Q: The target is an HTH arsR-type domain-containing protein from Cyanobacteriota: MTFQPSYFKADFFKVLSNPVRIQILDALRLGEKSVNYIAQWIEVEASSVSQQLSILRRHNLVKARRQGNYIFYCIRDPAIFKVLDAALEVFNNHLVEVRDALENLEDPNSENRSS

The starting design is a 71-residue minibinder: SNFDFDNLPDEAKDLIGDDDFSRRAFDAFVAFLEGREEEARDLVRGFNRYERAAAVLKSYAIAYLYARANQ

Predicted complex (target, then binder):
């Protein structure tokens, strides 16, 4: 079985389709934080935050740095926030773009209907 | 009305999820695709900004996986 770039794109969207993971990423926007800090900030149990951070790290969205007995997490590439901010803008504007994209993918001849 | 749930790939079905957010987000996506805009808006009315962003990204992921499986 070979790795293909298209599978990485799907995994990327799947990882970001969880509001708690997005909230964790947003908590890291201004710098690295410990698990306990993130958990207090977003009001989610620390064990759940740790599990979500493991998912984010496995998909290369965050990285961990050990300092003594503590582990700190930070954003690997802050460009992620451009993606998250764009998704929020799409929601606020309308869901119409998603519907139109889906219809075009399901009917490659949709342009013939207008005539 | 044209979205066929029986033809969703297992990977996309796994994205639907069974928690409250995931069920509401998917039901809103389906309602929107079927032209039930008021129902879709009611389903997402209380979403905070993180839920809003996640719902859009979930919808794109499901749509992408569905299209890929049918090509």
């Amino acid at each position: 079985m070979t790795f293909q770039p298209s599978y990485f794109k799907a995994d990327f969207f799947k990882v970001l389709s969880n509001p708690v993971r997005i909230q964790i990423l947003d908590a890291l926007r201004l710098g690295e934080k410990s698990v306990n800090y993130i958990a207090q900030w977003i009001e989610v149990e620390a064990s759940s935050v740790s599990q979500q951070l493991s998912i984010l790290r496995r998909h290369n969205l965050v990285k961990a740095r050990r300092q003594g007995n503590y582990i700190f997490y930070c954003i690997r590439d802050p460009a992620i926030f451009k993606v998250l901010d764009a998704a929020l803008e799409v929601f606020n504007n309308h869901l119409v773009e998603v519907r139109d994209a889906l219809e075009n993918l399901e009917d490659p001849n949709s342009e013939n209907r207008s005539s | 009305s044209n979205f066929d749930f029986d033809n969703l790939p297992d990977e996309a079905k796994d994205l639907i999820g069974d928690d409250d957010f995931s069920r509401r987000a998917f039901d809103a996506f389906v309602a929107f695709l079927e032209g039930r805009e008021e129902e879709a808006r009611d389903l997402v009315r209380g979403f905070n900004r993180y839920e809003r962003a996640a719902a859009v990204l979930k919808s794109y992921a499901i749509a992408y996986l569905y299209a890929r499986a049918n090509q």

Where do they meet?

A: Mostly along binder helix 4. It lies against hydrophobic target residues including F13, P19, I22, L88 and F91, with polar S17, D26 and N92 alongside. All structures and binding effects here come from computation rather than measurement.

Q: Mutations are always in the binder, and the reference is the best design so far. Trial 1 is F21→M + L33→I, in helix 2. F21 rests on target P19; L33 has no lasting contact. Is predicted binding tighter or looser?

A: Much looser. Neither new residue holds onto the target. An aromatic ring may suit proline better than flexible methionine does, though I33 could also disturb its helix.

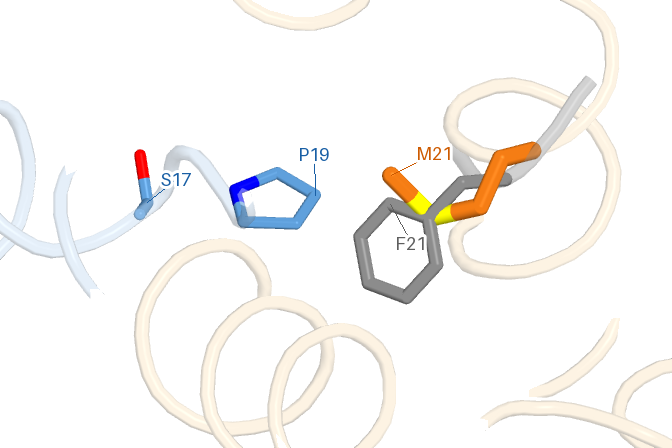
F21→M near target S17 and P19, with the old side chain gray, the new one orange and target residues blue. Each close-up shows one of several predicted models, with close polar atoms joined by dashes; some don't hold up in repeat predictions, and the text doesn't count them.

Q: Trial 2 is E11→R + F32→Q + Y50→H + Y66→E. E11 forms a salt bridge with target K14. Y50 lies against target P19, I22, Q23 and D26, hydrogen-bonding to D26. F32 and Y66 lack stable contacts. Is modelled binding worse?

A: Yes, it is worse. H50 keeps tyrosine's contacts, Q32 grazes target H94, and R11 and E66 engage nothing. The lost salt bridge may contribute, but no mutation is isolated.

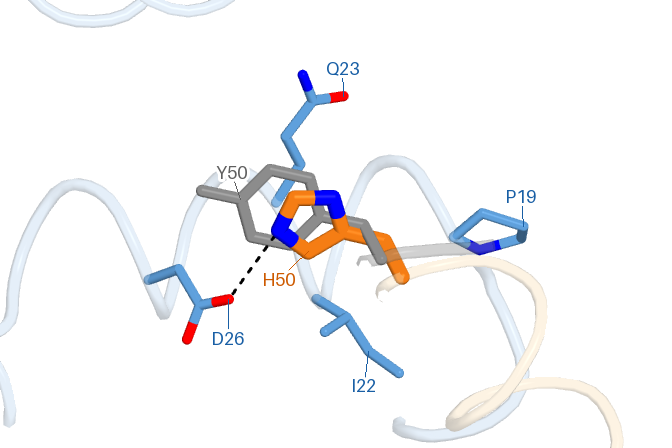
Y50→H with target P19, I22, Q23 and D26.

Q: Trial 3 is F29→W + L57→M. F29 has no lasting contact; L57, in helix 4, meets target F13, L16 and A87. Does predicted affinity improve?

A: Yes, it improves, and both mutations enter the reference. M57 trades target A87 for S17, while W29 stays off the target. Binder A53 gains target L88, and binder Y64 gains target K9 and a hydrogen bond to the S6 backbone. Flexible methionine may seat the helix better, though W29 could act indirectly.

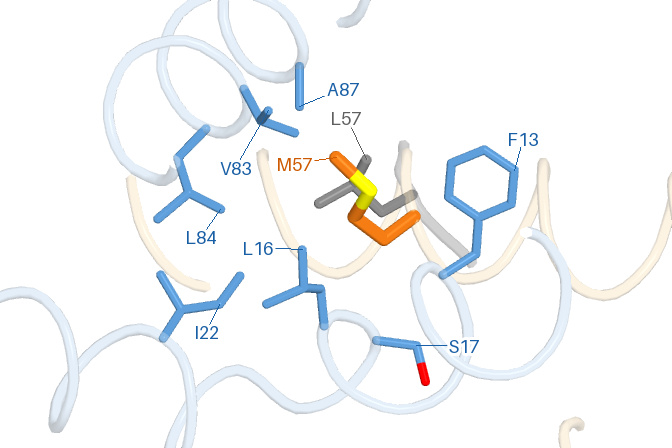
L57→M with target F13, L16, S17 and A87.

Q: Trial 4 is F47→Y + Y50→E + Y60→F + Y64→R. Loop residue F47 grazes target F91, Y50 bonds to target D26, Y60 meets target F13, and Y64 covers target S6, K9 and A10. Is binding expected to tighten or loosen?

A: To loosen greatly, with no reliable bound arrangement. Glutamate beside target D26 would plausibly be repelled.

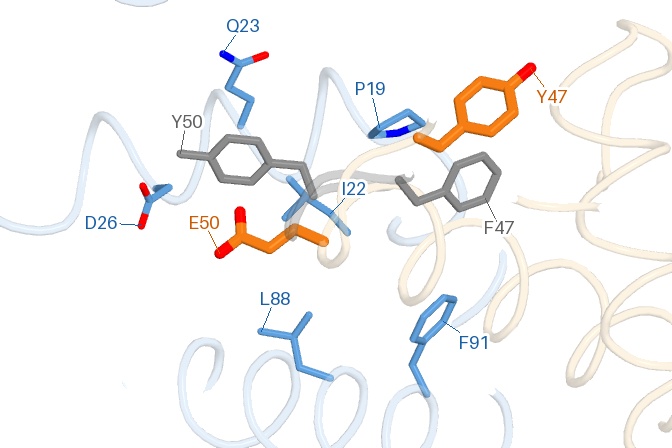
Y50→E + F47→Y laid onto the earlier pose, near target P19, D26 and F91.

Q: Trial 5 is A12→V + A61→V. A12, in helix 1, lacks stable contacts; A61 touches target F13 and K14. Is predicted binding worse?

A: Yes, it is worse. Neither valine holds the target. Binder W29 gains target L95 and binder M57 gains target V83, but the binder's E11 salt bridge and Y64 hydrogen bond disappear. The added bulk may shift the helices in this combination.

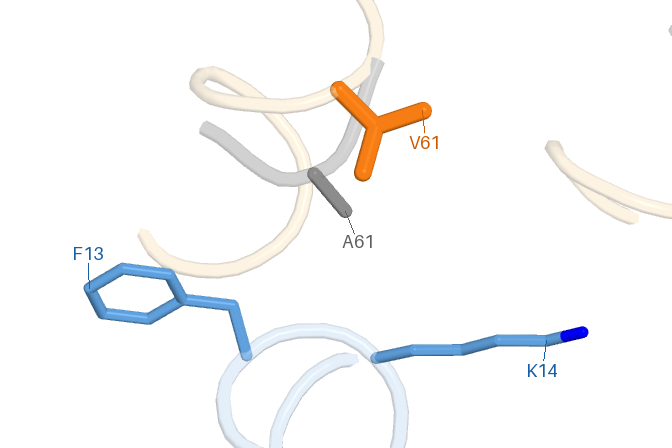
A61→V with target F13 and K14.

Q: Trial 6 is R52→Y + K58→Y, in helix 4. R52 lies along target L88 and F91 and hydrogen-bonds to N92; K58 touches target S17. Does computed affinity improve?

A: No, it drops sharply. Y52 keeps only target F91, while Y58 stays on target S17, adding a backbone hydrogen bond. Binder V44 also loses target F91. Arginine's long stem and polar tip probably suit this mixed surface better than a rigid ring.

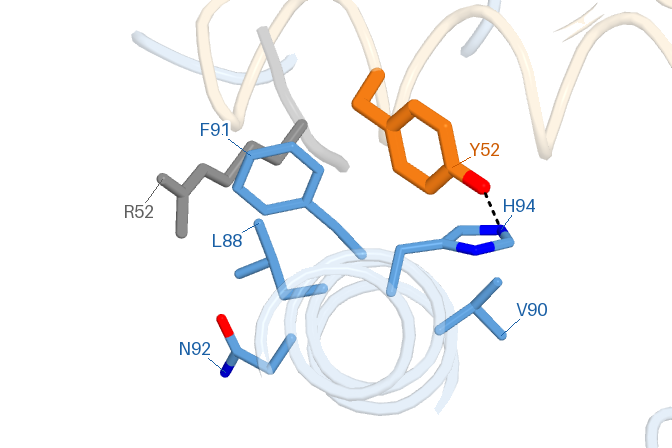
R52→Y with target L88, F91 and N92.

Q: Trial 7 is F47→L + Y64→N. F47 brushes target F91; Y64 covers target S6, K9 and A10. Is modelled binding tighter or looser?

A: Looser. Neither replacement maintains contact, binder Y50 loses target P19, and binder R52 loses its bond to target N92. The smaller side chains may unsettle the wider interface.

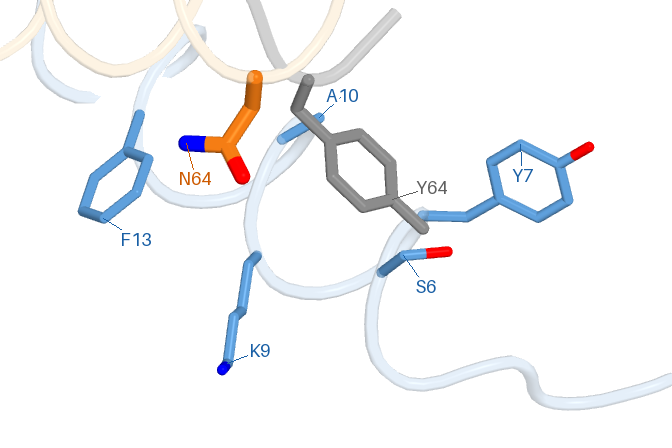
Y64→N with target S6, K9 and A10.

Q: Trial 8 is Y50→V + L65→R. Y50 spans target P19, I22, Q23 and D26; L65 touches target A10. Is binding predicted to be worse?

A: Yes, far worse. V50 keeps those partners except target D26, and R65 loses target A10. Valine's short reach and lack of a side-chain hydrogen-bond donor are likely factors.

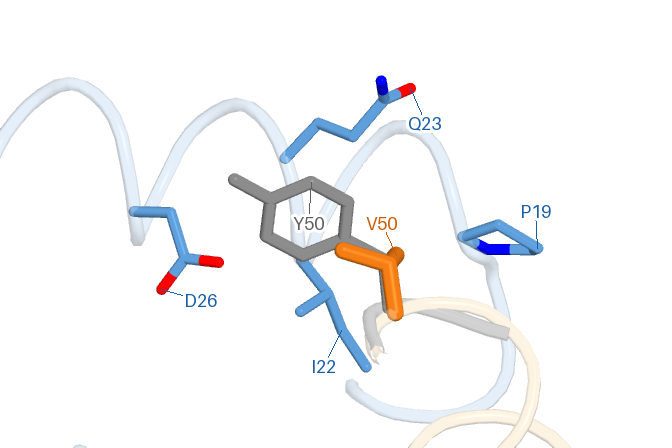
Y50→V with target P19, I22, Q23 and D26.

Q: Trial 9 is F32→K + Y50→N + K58→R + Y64→F. F32 meets target H94 and K58 target S17, while Y50 and Y64 hydrogen-bond to target D26 and S6, respectively. Does predicted affinity rise?

A: No, it drops. Both hydrogen bonds go, F64 keeps only target A10, and K32 merely skims target H94. R58 bonds to the target's S17 backbone and binder R49 pairs with target D85, apparently too little compensation.

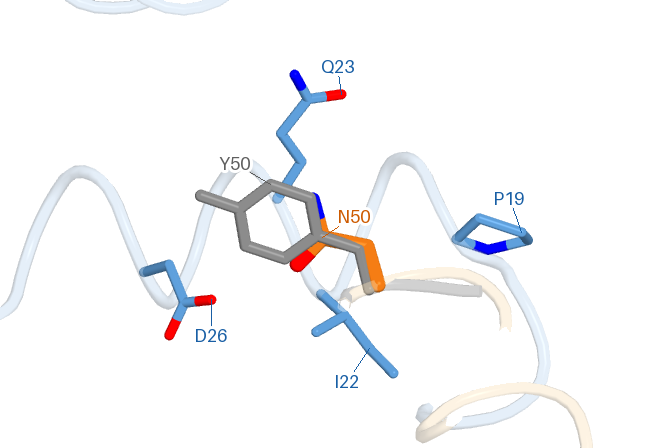
Y50→N with target P19, I22, Q23 and D26.

Q: Trial 10 is L15→E + W29→F + A61→V + Y64→D. L15 touches target K14, W29 has no lasting contact, A61 meets target F13 and K14, and Y64 covers target S6, K9 and A10. Is computed binding tighter or looser?

A: Tighter, and all four mutations carry into the reference. V61 sits on target F13 and K14, E15 grazes that lysine, and binder K58 bonds to the target's S17 backbone. F29 and D64 lack stable contacts, and binder E11 loses its salt bridge. Valine may fill the space better here, and the acids may complement target K9 and K14 from a distance. Yet A61→V also appears in the weaker trial 5, so it cannot take the credit alone.

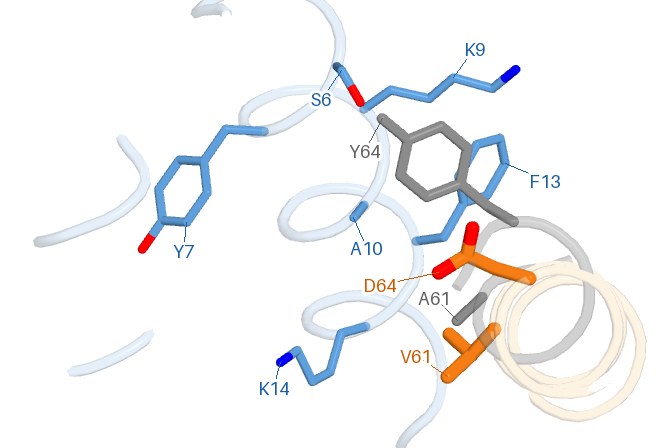
A61→V + Y64→D with target S6, K9, F13 and K14.

Q: Trial 11 is A40→L + F47→L + Y50→S + M57→L. A40 skims target L95, F47 meets target F91, Y50 bonds to target D26, and M57 touches target F13, L16 and S17. Is predicted binding worse?

A: Yes, much worse. S50 loses target Q23 and D26, and L40 makes no stable contact. L47 and L57 keep their partners, with L57 adding target A87. Serine's small size is a likely cause, alongside binder R41 losing target L95 and binder R52 losing its hydrogen bond.

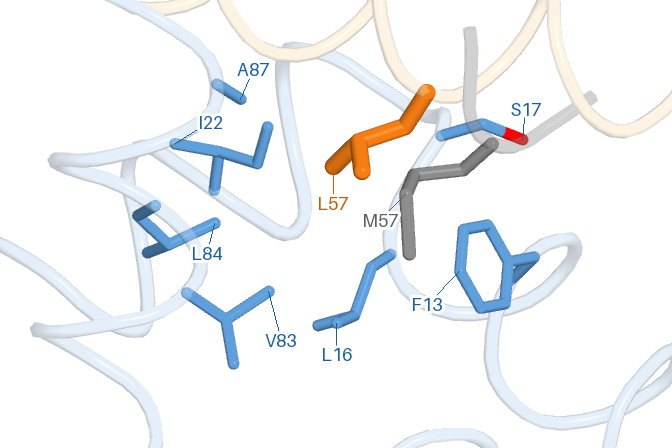
M57→L with target F13, L16, S17 and A87.

Q: Trial 12 is E15→A + R49→E + A54→S + Y60→V. E15 grazes target K14; R49 pairs with target D26, near R29, and touches L88. A54 sits against target S17, N18 and P19, and Y60 against target F13. Does modelled affinity improve?

A: No, it falls steeply. E49 keeps target L88 but loses the salt bridge. S54 hydrogen-bonds to the target backbone at S17 and N18, while A15 and V60 keep their partners. Reversing the charge beside target D26 probably outweighs any gain.

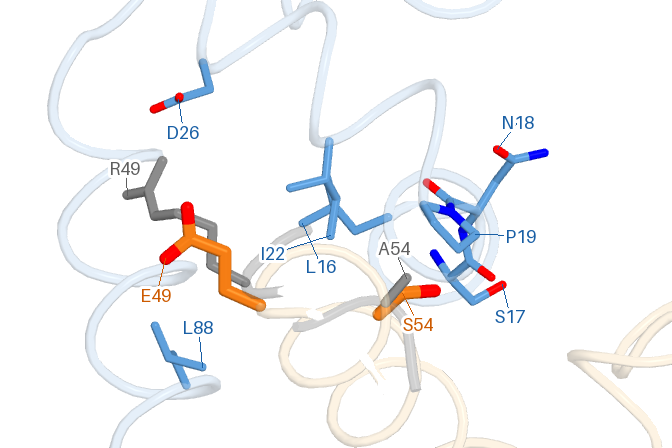
A54→S + R49→E with target S17, N18, D26 and L88.

Q: Trial 13 is F21→Y + A40→M + R41→I + V44→I. F21 rests on target P19. In helix 3, A40 skims target L95, R41 and V44 press against it, and V44 also meets target F91. Is predicted binding tighter or looser?

A: Looser, and the binder shifts position. Y21 keeps target P19 and I44 keeps target F91, but none of the replacements holds target L95. The reshaped helix face may fit that patch poorly.

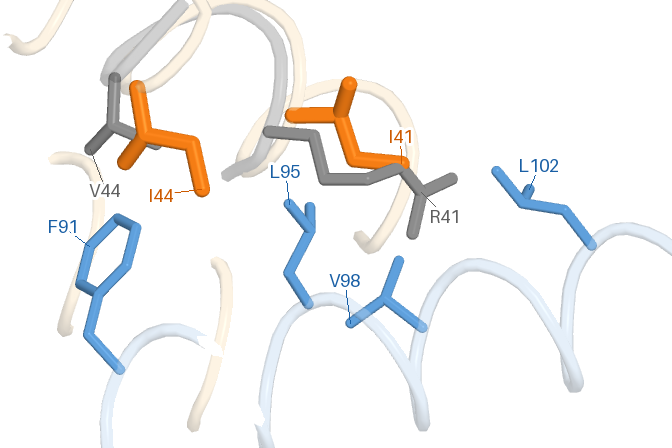
R41→I + V44→I near target F91 and L95, with the old binder laid onto the new pose.

Q: Trial 14 is V44→L + E51→R + R52→V + Y60→H. V44 meets target F91 and L95, E51 target P19, R52 target L88, F91 and N92, and Y60 target F13. Is binding expected to be worse?

A: Yes, far worse, and the binder's placement is uncertain. Valine cannot reproduce arginine's hydrogen bond to target N92, one possible cause among several.

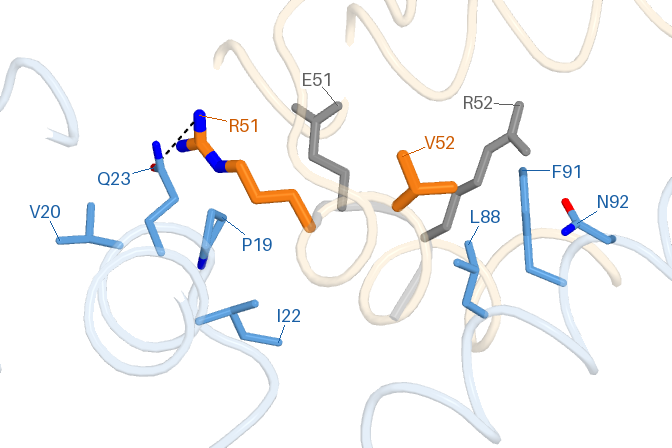
R52→V + E51→R with target P19, L88, F91 and N92.

Q: Trial 15 is F32→W + Y50→A + A54→N + V56→P. F32 touches target H94 and L95, Y50 and A54 flank target P19, and V56 meets target A87, V90 and F91. Does computed affinity improve?

A: No, it drops greatly, and no dependable complex emerges. Proline may disrupt helix 4, while alanine removes tyrosine's ring and asparagine could crowd a close fit.

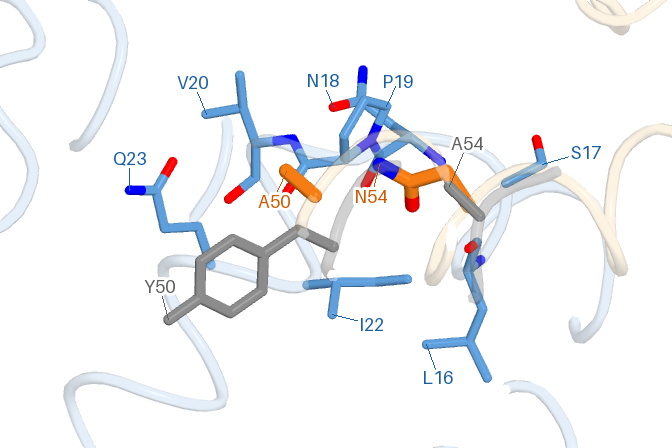
A54→N + Y50→A laid onto the earlier pose, near target S17, N18, P19 and I22.

Q: Trial 16 is F47→W + A53→L. F47 rests on target F91; A53 lightly brushes target I22, L84, A87 and L88. Is modelled binding tighter or looser?

A: Much looser, although L53 now presses on those residues and W47 keeps target F91. Binder R41 and R49 lose target L95 and L88, respectively, and binder R52 loses its hydrogen bond. The extra bulk may wedge the surfaces apart.

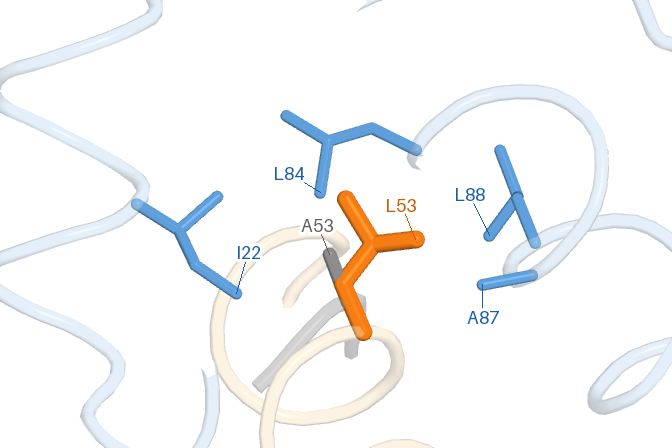
A53→L with target I22, L84, A87 and L88.

Q: Trial 17 is Y50→S + M57→L + K58→I + V61→F. Y50 bonds to target D26 and K58 to target S17, while M57 and V61 share target F13. Is predicted binding worse?

A: Yes, far worse, with no trustworthy placement to inspect. Losing the long polar side chains could cost both hydrogen bonds, and phenylalanine may be too large at binder position 61.

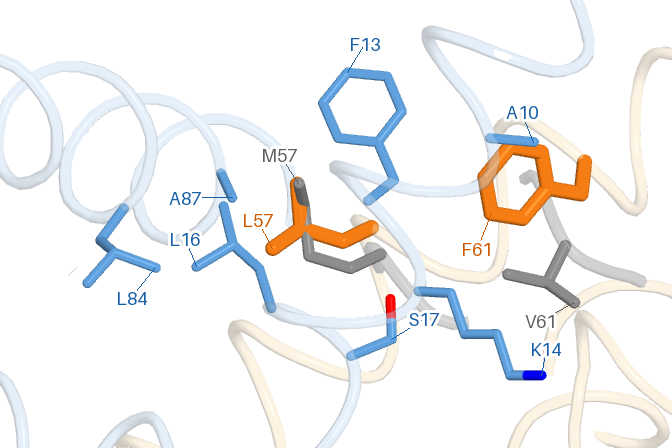
M57→L + V61→F with target F13, K14, L16 and S17.

Q: Trial 18 is R49→E + Y50→A + V56→M + M57→K. R49 and Y50 both engage target D26, V56 meets target A87, V90 and F91, and M57 target F13, L16 and S17. Does expected affinity improve?

A: No, it falls sharply, leaving the binding geometry unresolved. Plausible causes are removing both partners of target D26 and placing a charged lysine against a hydrophobic patch.

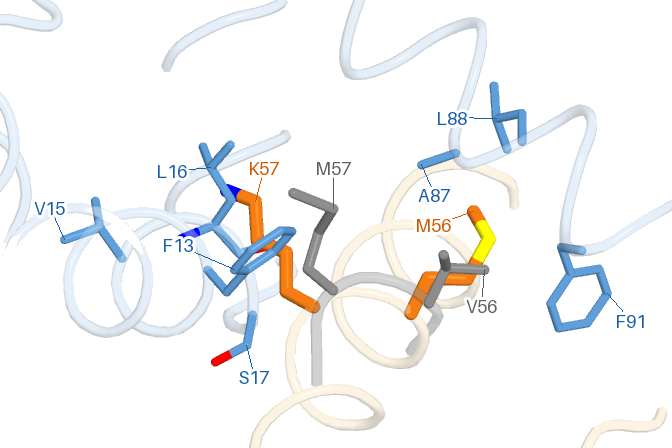
V56→M + M57→K laid onto the earlier pose, near target F13, L16, A87 and F91.

Q: Trial 19 is K58→Y + Y60→K. K58 bonds to the target's S17 backbone; Y60 leans on target F13. Is predicted binding tighter or looser?

A: Far looser, without a convincing bound structure. Lysine may replace an aromatic contact poorly. K58→Y also appears in the much weaker trial 6, but never alone, so either mutation could be responsible.

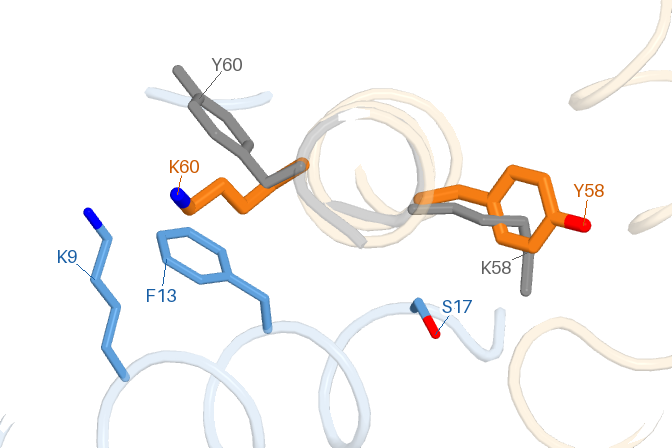
K58→Y + Y60→K laid onto the earlier pose, near target K9, F13 and S17.

Q: Which design is best overall?

A: The one from trial 10, predicted to bind far better than the start, with a confidently modelled interface. Position 29 has returned to phenylalanine, leaving L15→E + L57→M + A61→V + Y64→D.

Its sequence is: SNFDFDNLPDEAKDEIGDDDFSRRAFDAFVAFLEGREEEARDLVRGFNRYERAAAVMKSYVIADLYARANQ

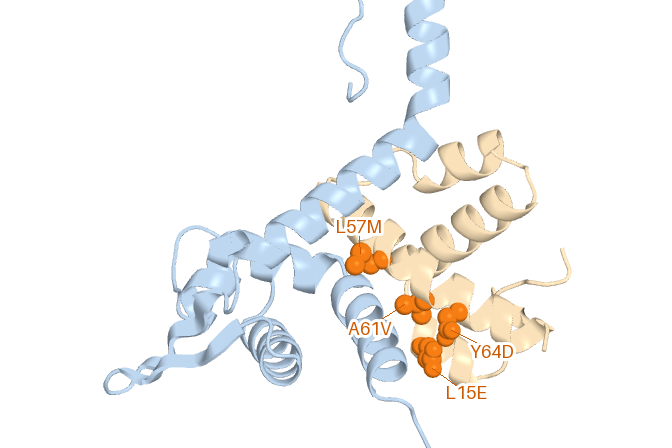
The final complex, with the target pale blue, the binder pale orange and side chains that differ from the start as orange spheres.

Q: What does this target want from a binder?

A: The predictions favor a closely fitting helix 4 that combines hydrophobic contact with polar anchors. Because mutations come in groups, each position's preference is an inference. Target D26 appears to want a positive residue at binder position 49 and an aromatic hydrogen-bond donor at 50. Binder R52 supplies a long stem for target L88 and F91 and a polar tip for N92, while binder K58 bonds to the target's S17 backbone.

Around target F13, the predictions favor a binder with flexible M57, aromatic Y60 and compact V61. Binder F21 covers target P19, and binder F32, R41, V44, F47 and V56 cover the target's F91 and L95 patch. The binder's E11 salt bridge and Y64 contacts appear dispensable.

They also favor keeping binder positions 53 and 54 small, and avoiding acids facing target D26, short side chains at binder position 50, lysine against target F13 and proline within helix 4. New contacts seem to offer little when they displace the existing anchors.